The target was the head-tail adaptor protein from Streptomyces, or possibly one domain of it: MGTERVWAYRVEEPHGSHGWRPHGGPSHRWRGRVTTESRSEDAKYVAALVTTDLVTEWKVNGVSEQHVRVIVWAGEEGTGPEDAVFTLEIRPNVDGK

The starting binder was a nanobody (VHH) of 124 residues: QVQLQESGGGLVQAGESLRLSCAASGGTSSLETMGWFRQAPGKEREFVASILLRINVYYAMDFVKGRFTISRDNSKNTLYLQMNSLKPEDTAVYYCAADKRPSFSDDDEDFDYWGQGTQVTVSS

Predicted structure:
């Protein structure tokens, strides 16, 4: 019926002048794996789920919008956007991107 | 039953602006994504831009950046597409689409609900 697939993801925040580091501090809470069961549930779906959960948590906790990127890999977690299947960058005051 | 109704299309000259609206009604609390697609004569329907409704995060194709802006009015369940600096190649039927899943998909098969479309014609 469906096609089961595993996705790895990591949310990162800016660090230094051009670098990135895992978002959420030492707990590594915004990285992990998601298993999907249908073709329509691909990397873009996983990125949207992670983004929705992240921003919802910010709103619930009264935290201002933050500059982050959400990176999704097929299967195992990779190095960064260069080996990812989908990357979304979220910037405060984004209009159209 | 979710219903989407587009408006605001018409005939304009190249370089002019146009604002499309999409009014959503009927069971709209279940929607997680809304967006715009367009279909030019003889071409496949293509994604323009979308928004995750719960968090107002936008996603758009490169060809719209700097010219088109997607936005919404939460109080009226209305999605907008502001189109500036229009070109003849923007001539198309513009469709409002929605889905119950949050997604950054650009595939029309991933959207369950559709409006009837509004024609935009840009003359040179």
């Amino acid at each position: 019926m469906g096609t089961e697939r595993v996705w790895a993801y990591r949310v990162e925040e800016p660090h230094g002048s051009h670098g990135w580091r895992p978002h959420g501090g030492p707990s590594h809470r915004w990285r992990g794996r998601v298993t999907t069961e249908s073709r329509s549930e691909d990397a873009k779906y996983v990125a949207a789920l992670v983004t929705t959960d992240l921003v919802t948590e910010w709103k619930v906790n009264g935290v201002s919008e933050q500059h982050v990127r959400v990176i999704v890999w097929a299967g195992e977690e990779g190095t960064g956007p260069e080996d990812a299947v989908f990357t979304l960058e979220i910037r405060p005051n984004v209009d159209g991107k | 039953q979710v219903q989407l109704q587009e408006s605001g299309g018409g005939l304009v000259q190249a370089g002019e602006s146009l604002r499309l609206s999409c009014a959503a009604s009927g069971g709209t609390s279940s929607l997680e994504t809304m967006g715009w697609f367009r279909q030019a004569p003889g071409k496949e329907r293509e994604f323009v831009a979308s928004i995750l409704l719960r968090i107002n995060v936008y996603y758009a194709m490169d060809f719209v950046k700097g010219r088109f802006t997607i936005s919404r009015d939460n109080s009226k369940n209305t999605l907008y597409l502001q189109m500036n600096s229009l070109k003849p190649e923007d001539t198309a039927v513009y469709y409002c689409a929605a889905d119950k899943r949050p997604s950054f998909s650009d595939d029309d098969e991933d959207f369950d609900y559709w409006g009837q479309g509004t024609q935009v014609t840009v003359s040179s």

The site centred on a helical stretch of the target, K44 to K59, flanked by the loop residues S40 to D42 and the strand residues F86, L88 and I90. Numbering runs sequentially along each chain and follows no antibody scheme.

From the binder's CDR2, L52 rested on target A48, R54 on target T52, and I55 on target T51, T52 and V55. From CDR3, R101 hydrogen-bonded to target S40 and lay against Y45, P102 covered target A48 and L49, F104 reached both helix and strand, and D106 formed a salt bridge with target K44.

All structures and outcomes here were computed, not measured. Each candidate was built on the best design so far, the incumbent, and compared with it.

## Candidate 1: position 104

Changing F to A at position 104 was predicted to compromise binding severely. The phenyl ring had lain against target A47, A48 and T51 on the helix and F86 and L88 on the strand. With alanine, the binder could not be placed reliably. A methyl group was presumably far too small to fill this largely nonpolar space.

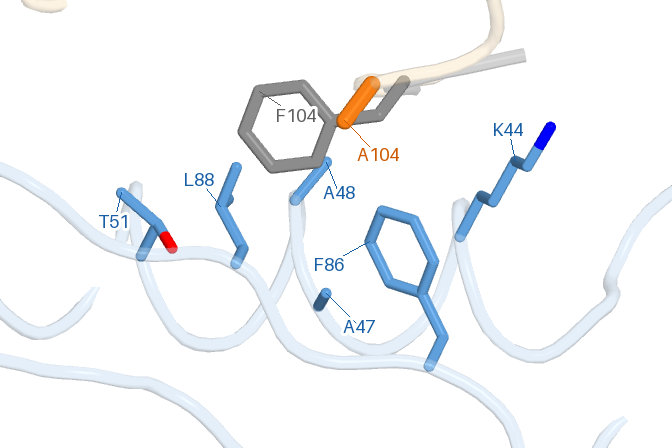
F to A at binder position 104 near target A48, F86 and L88, with the old side chain gray, the new one orange and target residues blue. The close-ups each come from a single predicted structure, whose polar contacts are dashed; the description keeps to bonds found in a majority of the models.

## Candidate 2: position 55

With I changed to M at position 55, the target was expected to find the binder a much looser partner. Isoleucine had nestled against target T51, T52 and V55, whereas the methionine variant yielded no trustworthy pose. Both side chains are hydrophobic, so shape was the likelier problem: methionine is longer, unbranched and more flexible.

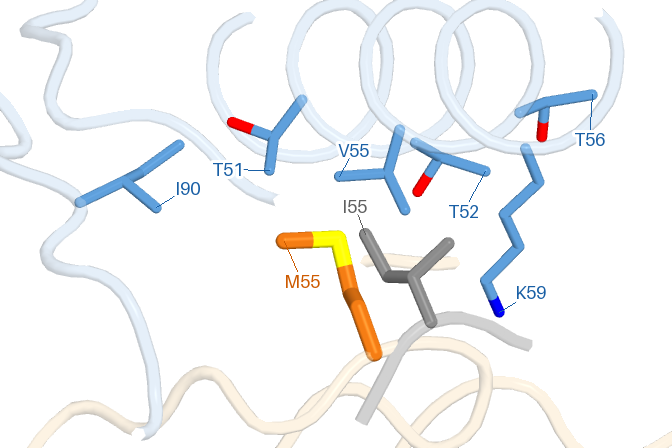
I to M at binder position 55, beside target T51, T52 and V55.

## Candidate 3: position 54

For R to F at position 54, predicted affinity fell below the incumbent's. Arginine had leaned on target T52 without forming a salt bridge, and the variant's placement was uncertain. A flexible chain with a water-friendly tip may have suited this spot better than a rigid ring, though the one known contact did not settle the cause.

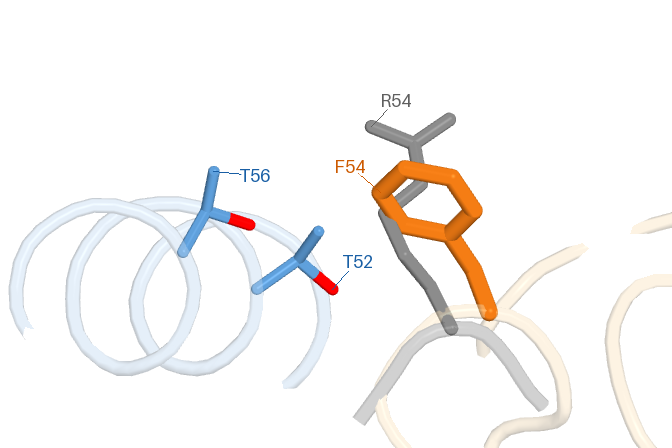
R to F at binder position 54, with target T52 and T56.

## Candidate 4: positions 55 and 105

The candidate with I to L at position 55 and S to D at position 105 was modelled as a far worse binder than the incumbent. No dependable pose emerged. Leucine moved the branch point of the side chain facing target T51, T52 and V55, while aspartate added charge where serine had only grazed target K44. Either change could have been responsible.

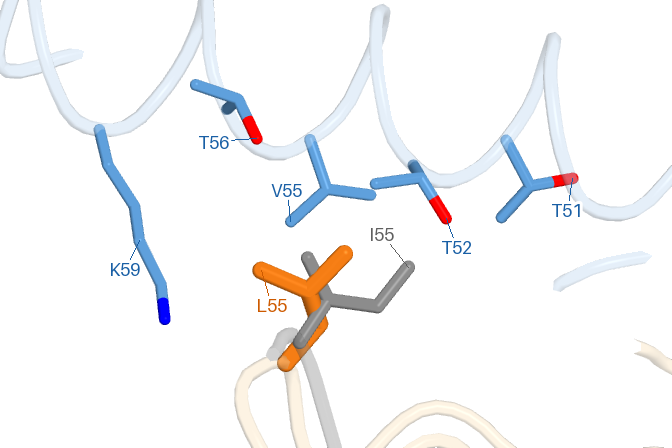
I to L at binder position 55, facing target T51, T52 and V55.

## Candidate 5: positions 55 and 103

Changing I to E at position 55 and S to A at position 103 greatly weakened predicted binding. The arrangement of the complex became unclear. A carboxylate against target T51, T52 and V55 would probably be costly to strip of water. Serine had merely brushed target K44, Y45 and A48, but its loss was not tested separately.

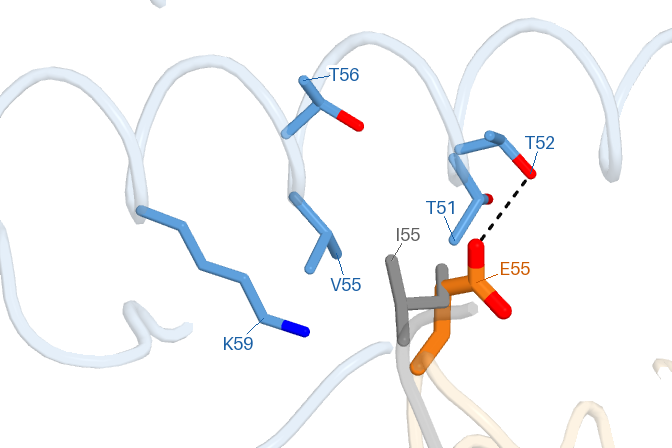
I to E at binder position 55, near target T51, T52, V55 and K59.

## Candidate 6: position 52

Engineering L to R at position 52 gave the target a looser partner in the prediction. Leucine had sat on target A48, and the arginine variant found no convincing position. The methyl group of A48 offers nothing to pair with a charge, which may explain the preference for leucine.

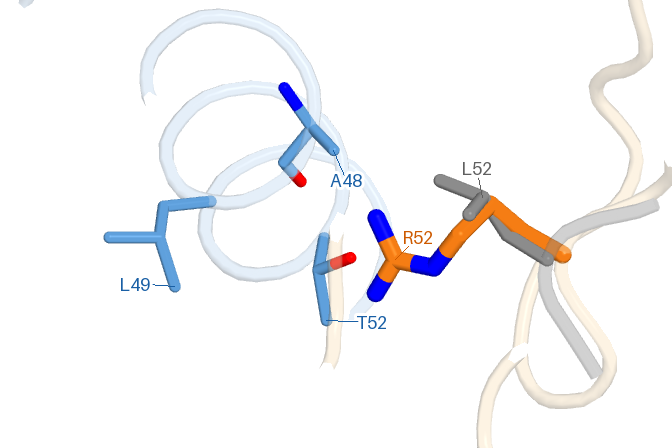
L to R at binder position 52, overlaid on the earlier design's pose, with target A48, L49 and T52.

## Candidate 7: position 55

For I to V at position 55, computed affinity rose, and this candidate became the incumbent. Valine kept the contacts with target T52 and V55 but gave up T51. The binder's L52 now reached T51, and its Y59 settled on target L88. Valine retains isoleucine's branching next to the backbone with one carbon fewer, so the trim may have let neighbouring residues seat more closely.

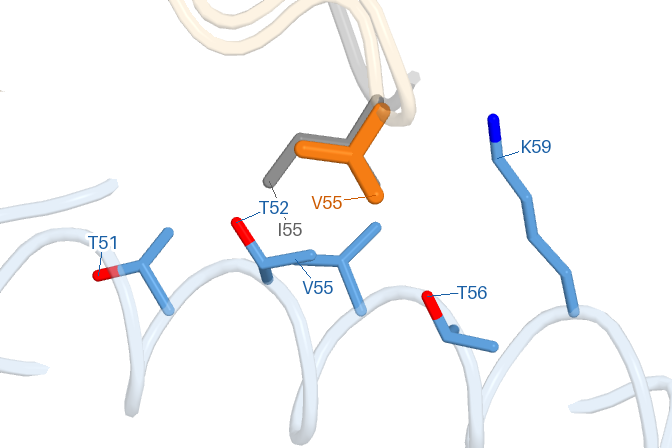
I to V at binder position 55, against target T51, T52 and V55.

## Candidate 8: position 102

The variant with P to L at position 102 was predicted to be a better binder, and it took over as incumbent. Proline had by then been touching target Y45, A48 and L49. Leucine held only A48 and L49, and the binder's R101 lost its hydrogen bond to target S40. These losses did not explain the gain. Leucine perhaps fitted the nonpolar patch more snugly, or freed a backbone that proline had constrained.

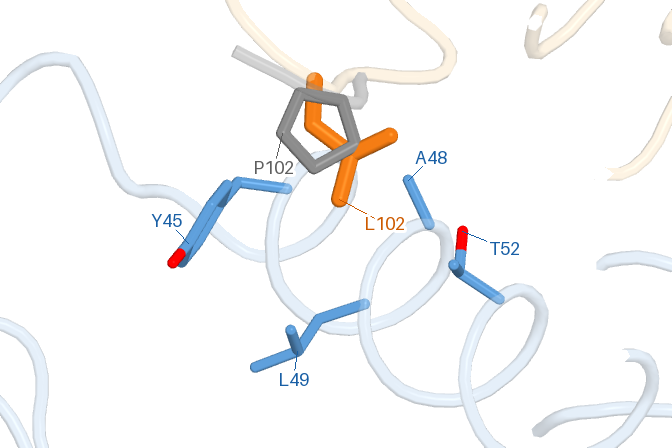
P to L at binder position 102, with target Y45, A48 and L49.

## Candidate 9: positions 55 and 104

Changing V to Y at position 55 and F to V at position 104 was expected to impair binding badly. The modelling gave no credible complex. Tyrosine brought bulk to the spot against target T52 and V55, while valine removed the ring between the target's helix and strand. Earlier candidates made both changes suspect, but their shares could not be separated.

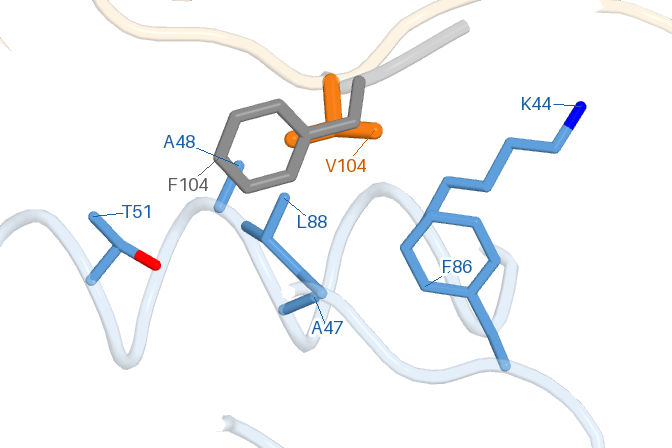
F to V at binder position 104, among target A47, A48, T51, F86 and L88.

## Candidate 10: position 106

With D changed to T at position 106, the target was predicted to find an essentially unchanged partner, and the incumbent stayed. The salt bridge to target K44 dwindled to a glancing contact, and the binder's Y59 slipped off target F86. Exposed salt bridges often contribute little because water competes for both charges, which may have been the case here.

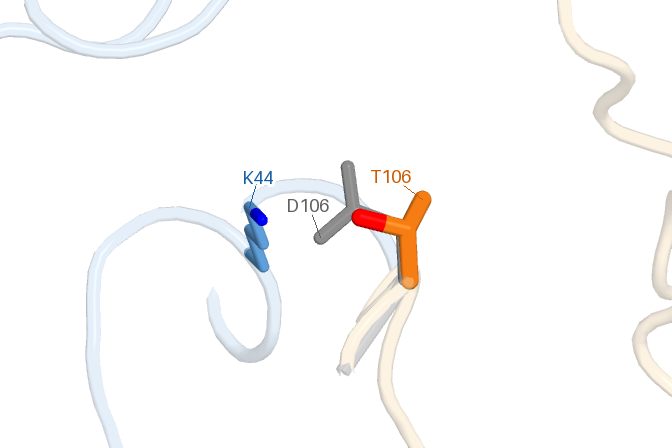
D to T at binder position 106, next to target K44.

## Candidate 11: positions 52 and 59

For L to D at position 52 with Y to T at position 59, predicted affinity dropped steeply. Leucine had covered target A48, and tyrosine had rested on target F86 and L88. The variant had no well-defined pose. Placing a charge on a nonpolar patch and removing a ring from the strand could each have hurt.

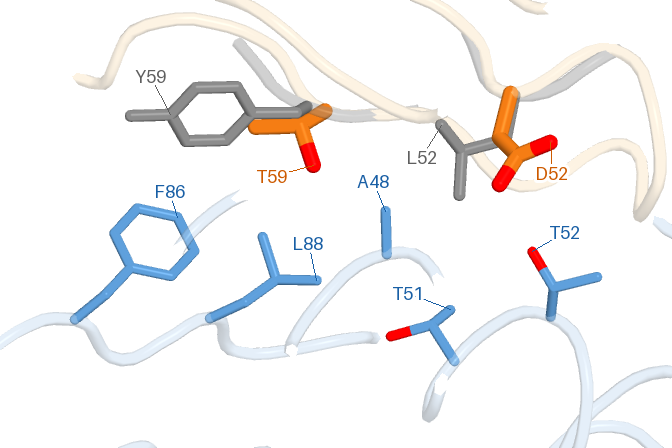
L to D at binder position 52 and Y to T at position 59, overlaid on the earlier design's pose, with target A48, F86 and L88.

## Candidate 12: position 102

The variant with L to W at position 102 was computed to be a much worse binder. Tryptophan kept target L49, left A48, and both contacted and hydrogen-bonded to target T52. The binder's S103 also gained a hydrogen bond to the backbone of target Y45. The new bonds did not rescue it, possibly because the indole was too large to sit where leucine had.

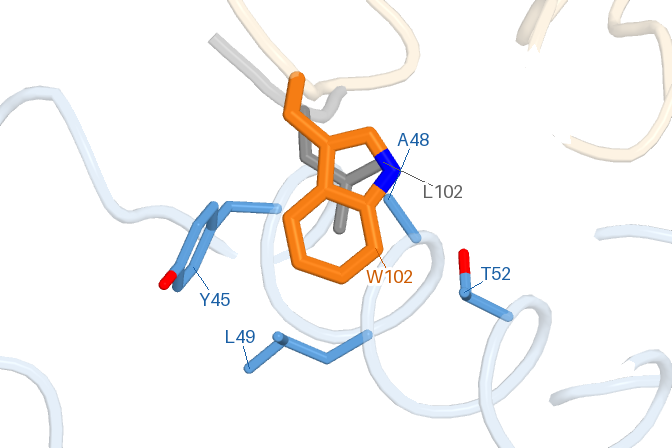
L to W at binder position 102, with target A48, L49 and T52.

## Candidate 13: positions 103 and 105

Changing S to Y at both positions 103 and 105 sharply reduced predicted binding. Both serines had only skimmed the target. Y103 now lay against target D42, K44 and Y45 and hydrogen-bonded to D42, while Y105 made no lasting contact. The contacts did not account for the decline, although two bulky rings might have strained CDR3.

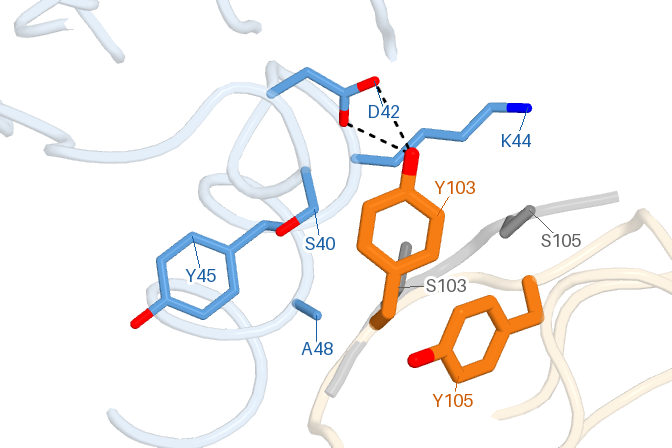
S to Y at binder positions 103 and 105, near target D42, K44 and Y45.

## Candidate 14: position 55

Returning V to I at position 55 left the target with a looser partner, according to the prediction. Isoleucine regained target T51 while keeping T52 and V55. Touching more of the helix again failed to help, supporting the inference that the extra carbon hindered the overall fit.

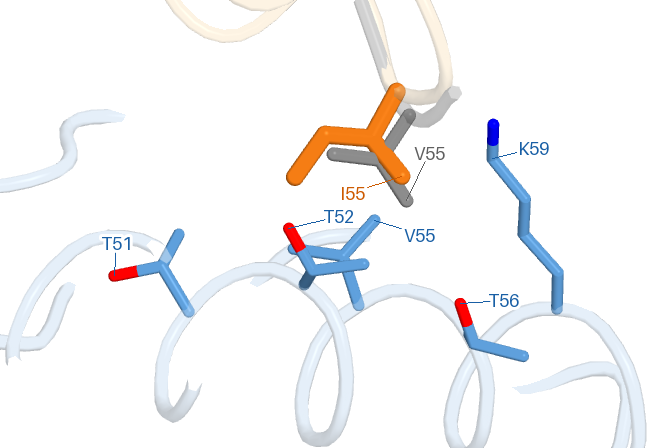
V to I at binder position 55, beside target T51, T52 and V55.

## Candidate 15: positions 58 and 101

For Y to S at position 58 with R to F at position 101, predicted affinity increased, and both changes entered the incumbent. Y58 had made no persistent contact, and serine lightly touched target L88. R101 had retained only a faint contact with target S40, whereas phenylalanine spread across S40, E41 and Y45. A ring against Y45 was a plausible source of the gain, but neither change was tested alone.

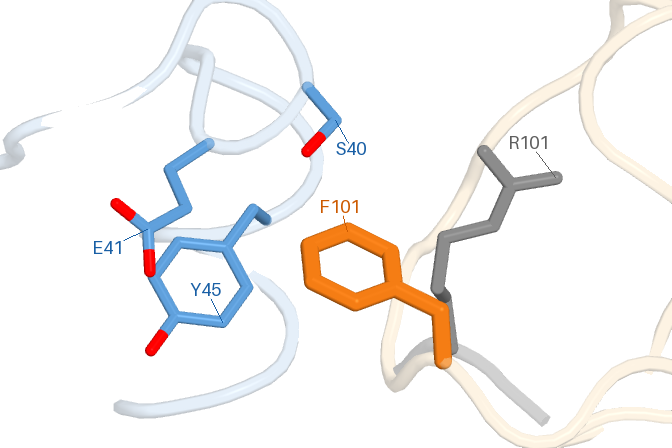
R to F at binder position 101, with target S40, E41 and Y45.

## Candidate 16: positions 55 and 103

The candidate with V to I at position 55 and S to G at position 103 was modelled as a far poorer binder. Isoleucine again added target T51, and glycine, like serine, hardly met the target. The binder's L102 gained target Y45, but its V57 lost target I90 and its F101 lost S40 and E41. Isoleucine alone had already been unfavorable, and glycine may have added to the cost by loosening CDR3.

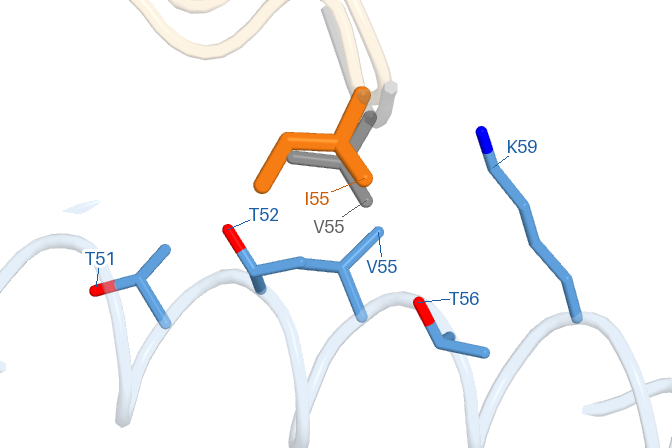
V to I at binder position 55, facing target T51, T52 and V55.

## Candidate 17: position 106

Changing D to T at position 106, now on the newer incumbent, left predicted binding about the same and was not kept. The salt bridge to target K44 once more gave way to a marginal contact. A matching result in a second background suggested that this charge pair carried little of the interface.

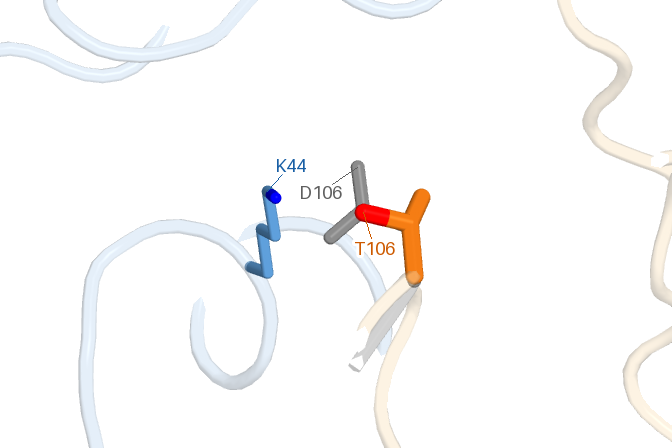
D to T at binder position 106, with target K44.

## Candidate 18: position 102

With L changed to F at position 102, the target was expected to find a looser partner. Phenylalanine kept target A48 and L49 and added T52, while the binder's S103 hydrogen-bonded to the backbone of target Y45. Tryptophan had also reached T52 and brought that bond, at greater cost. The trend suggested that rings overfilled this spot and shifted the loop.

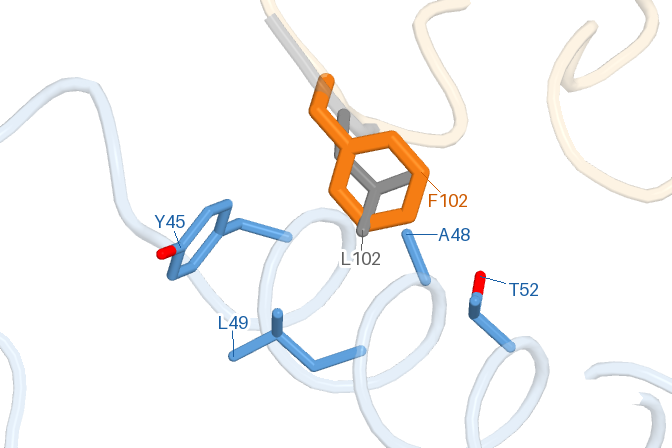
L to F at binder position 102, against target A48, L49 and T52.

## The resulting design

The overall best was candidate 15: QVQLQESGGGLVQAGESLRLSCAASGGTSSLETMGWFRQAPGKEREFVASILLRVNVSYAMDFVKGRFTISRDNSKNTLYLQMNSLKPEDTAVYYCAADKFLSFSDDDEDFDYWGQGTQVTVSS

It carried I to V at position 55, Y to S at position 58, R to F at position 101 and P to L at position 102. It was predicted to bind far better than the starting design, with a confidently modelled interface.

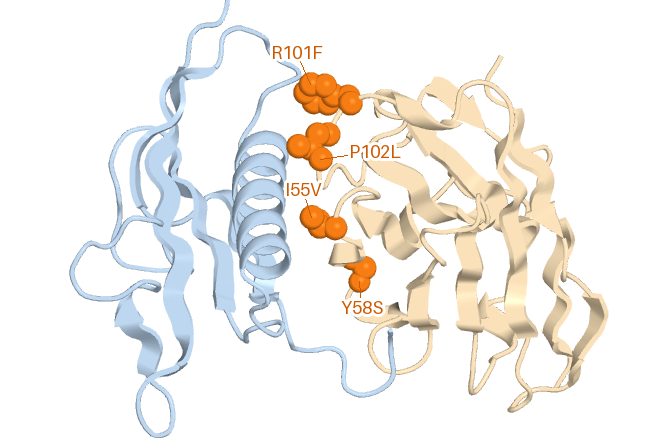
The whole final complex, with the target pale blue, the binder pale orange and the side chains that differ from the start as orange spheres.

## What this target wants

The predictions favored nonpolar side chains of well-matched size along the target's helix and strand. In CDR3, they favored phenylalanine at position 104, spanning target A47, A48, T51, F86 and L88, with a backbone hydrogen bond to K44 in the final model. Position 102 did best with leucine on target A48 and L49. Phenylalanine at position 101, over target S40, E41 and Y45, was favored in combination with serine at position 58.

In CDR2, the predictions favored compact valine at position 55 against target T52 and V55, leucine at position 52 on target A48 and T51, and arginine over phenylalanine at position 54. The binder's V57 met target T51 and I90, and its Y59 met F86 and L88, though neither was varied alone. The salt bridge from position 106 appeared dispensable.

The predictions argued against shrinking position 104, enlarging position 55, putting a ring at position 102 or placing a charge at position 52. Every candidate that replaced serine at position 103 or 105 also fared badly, always with two changes at once. Extra contacts and hydrogen bonds were a poor guide by themselves, and the favored side chains seemed to be those that fitted without disturbing their neighbours.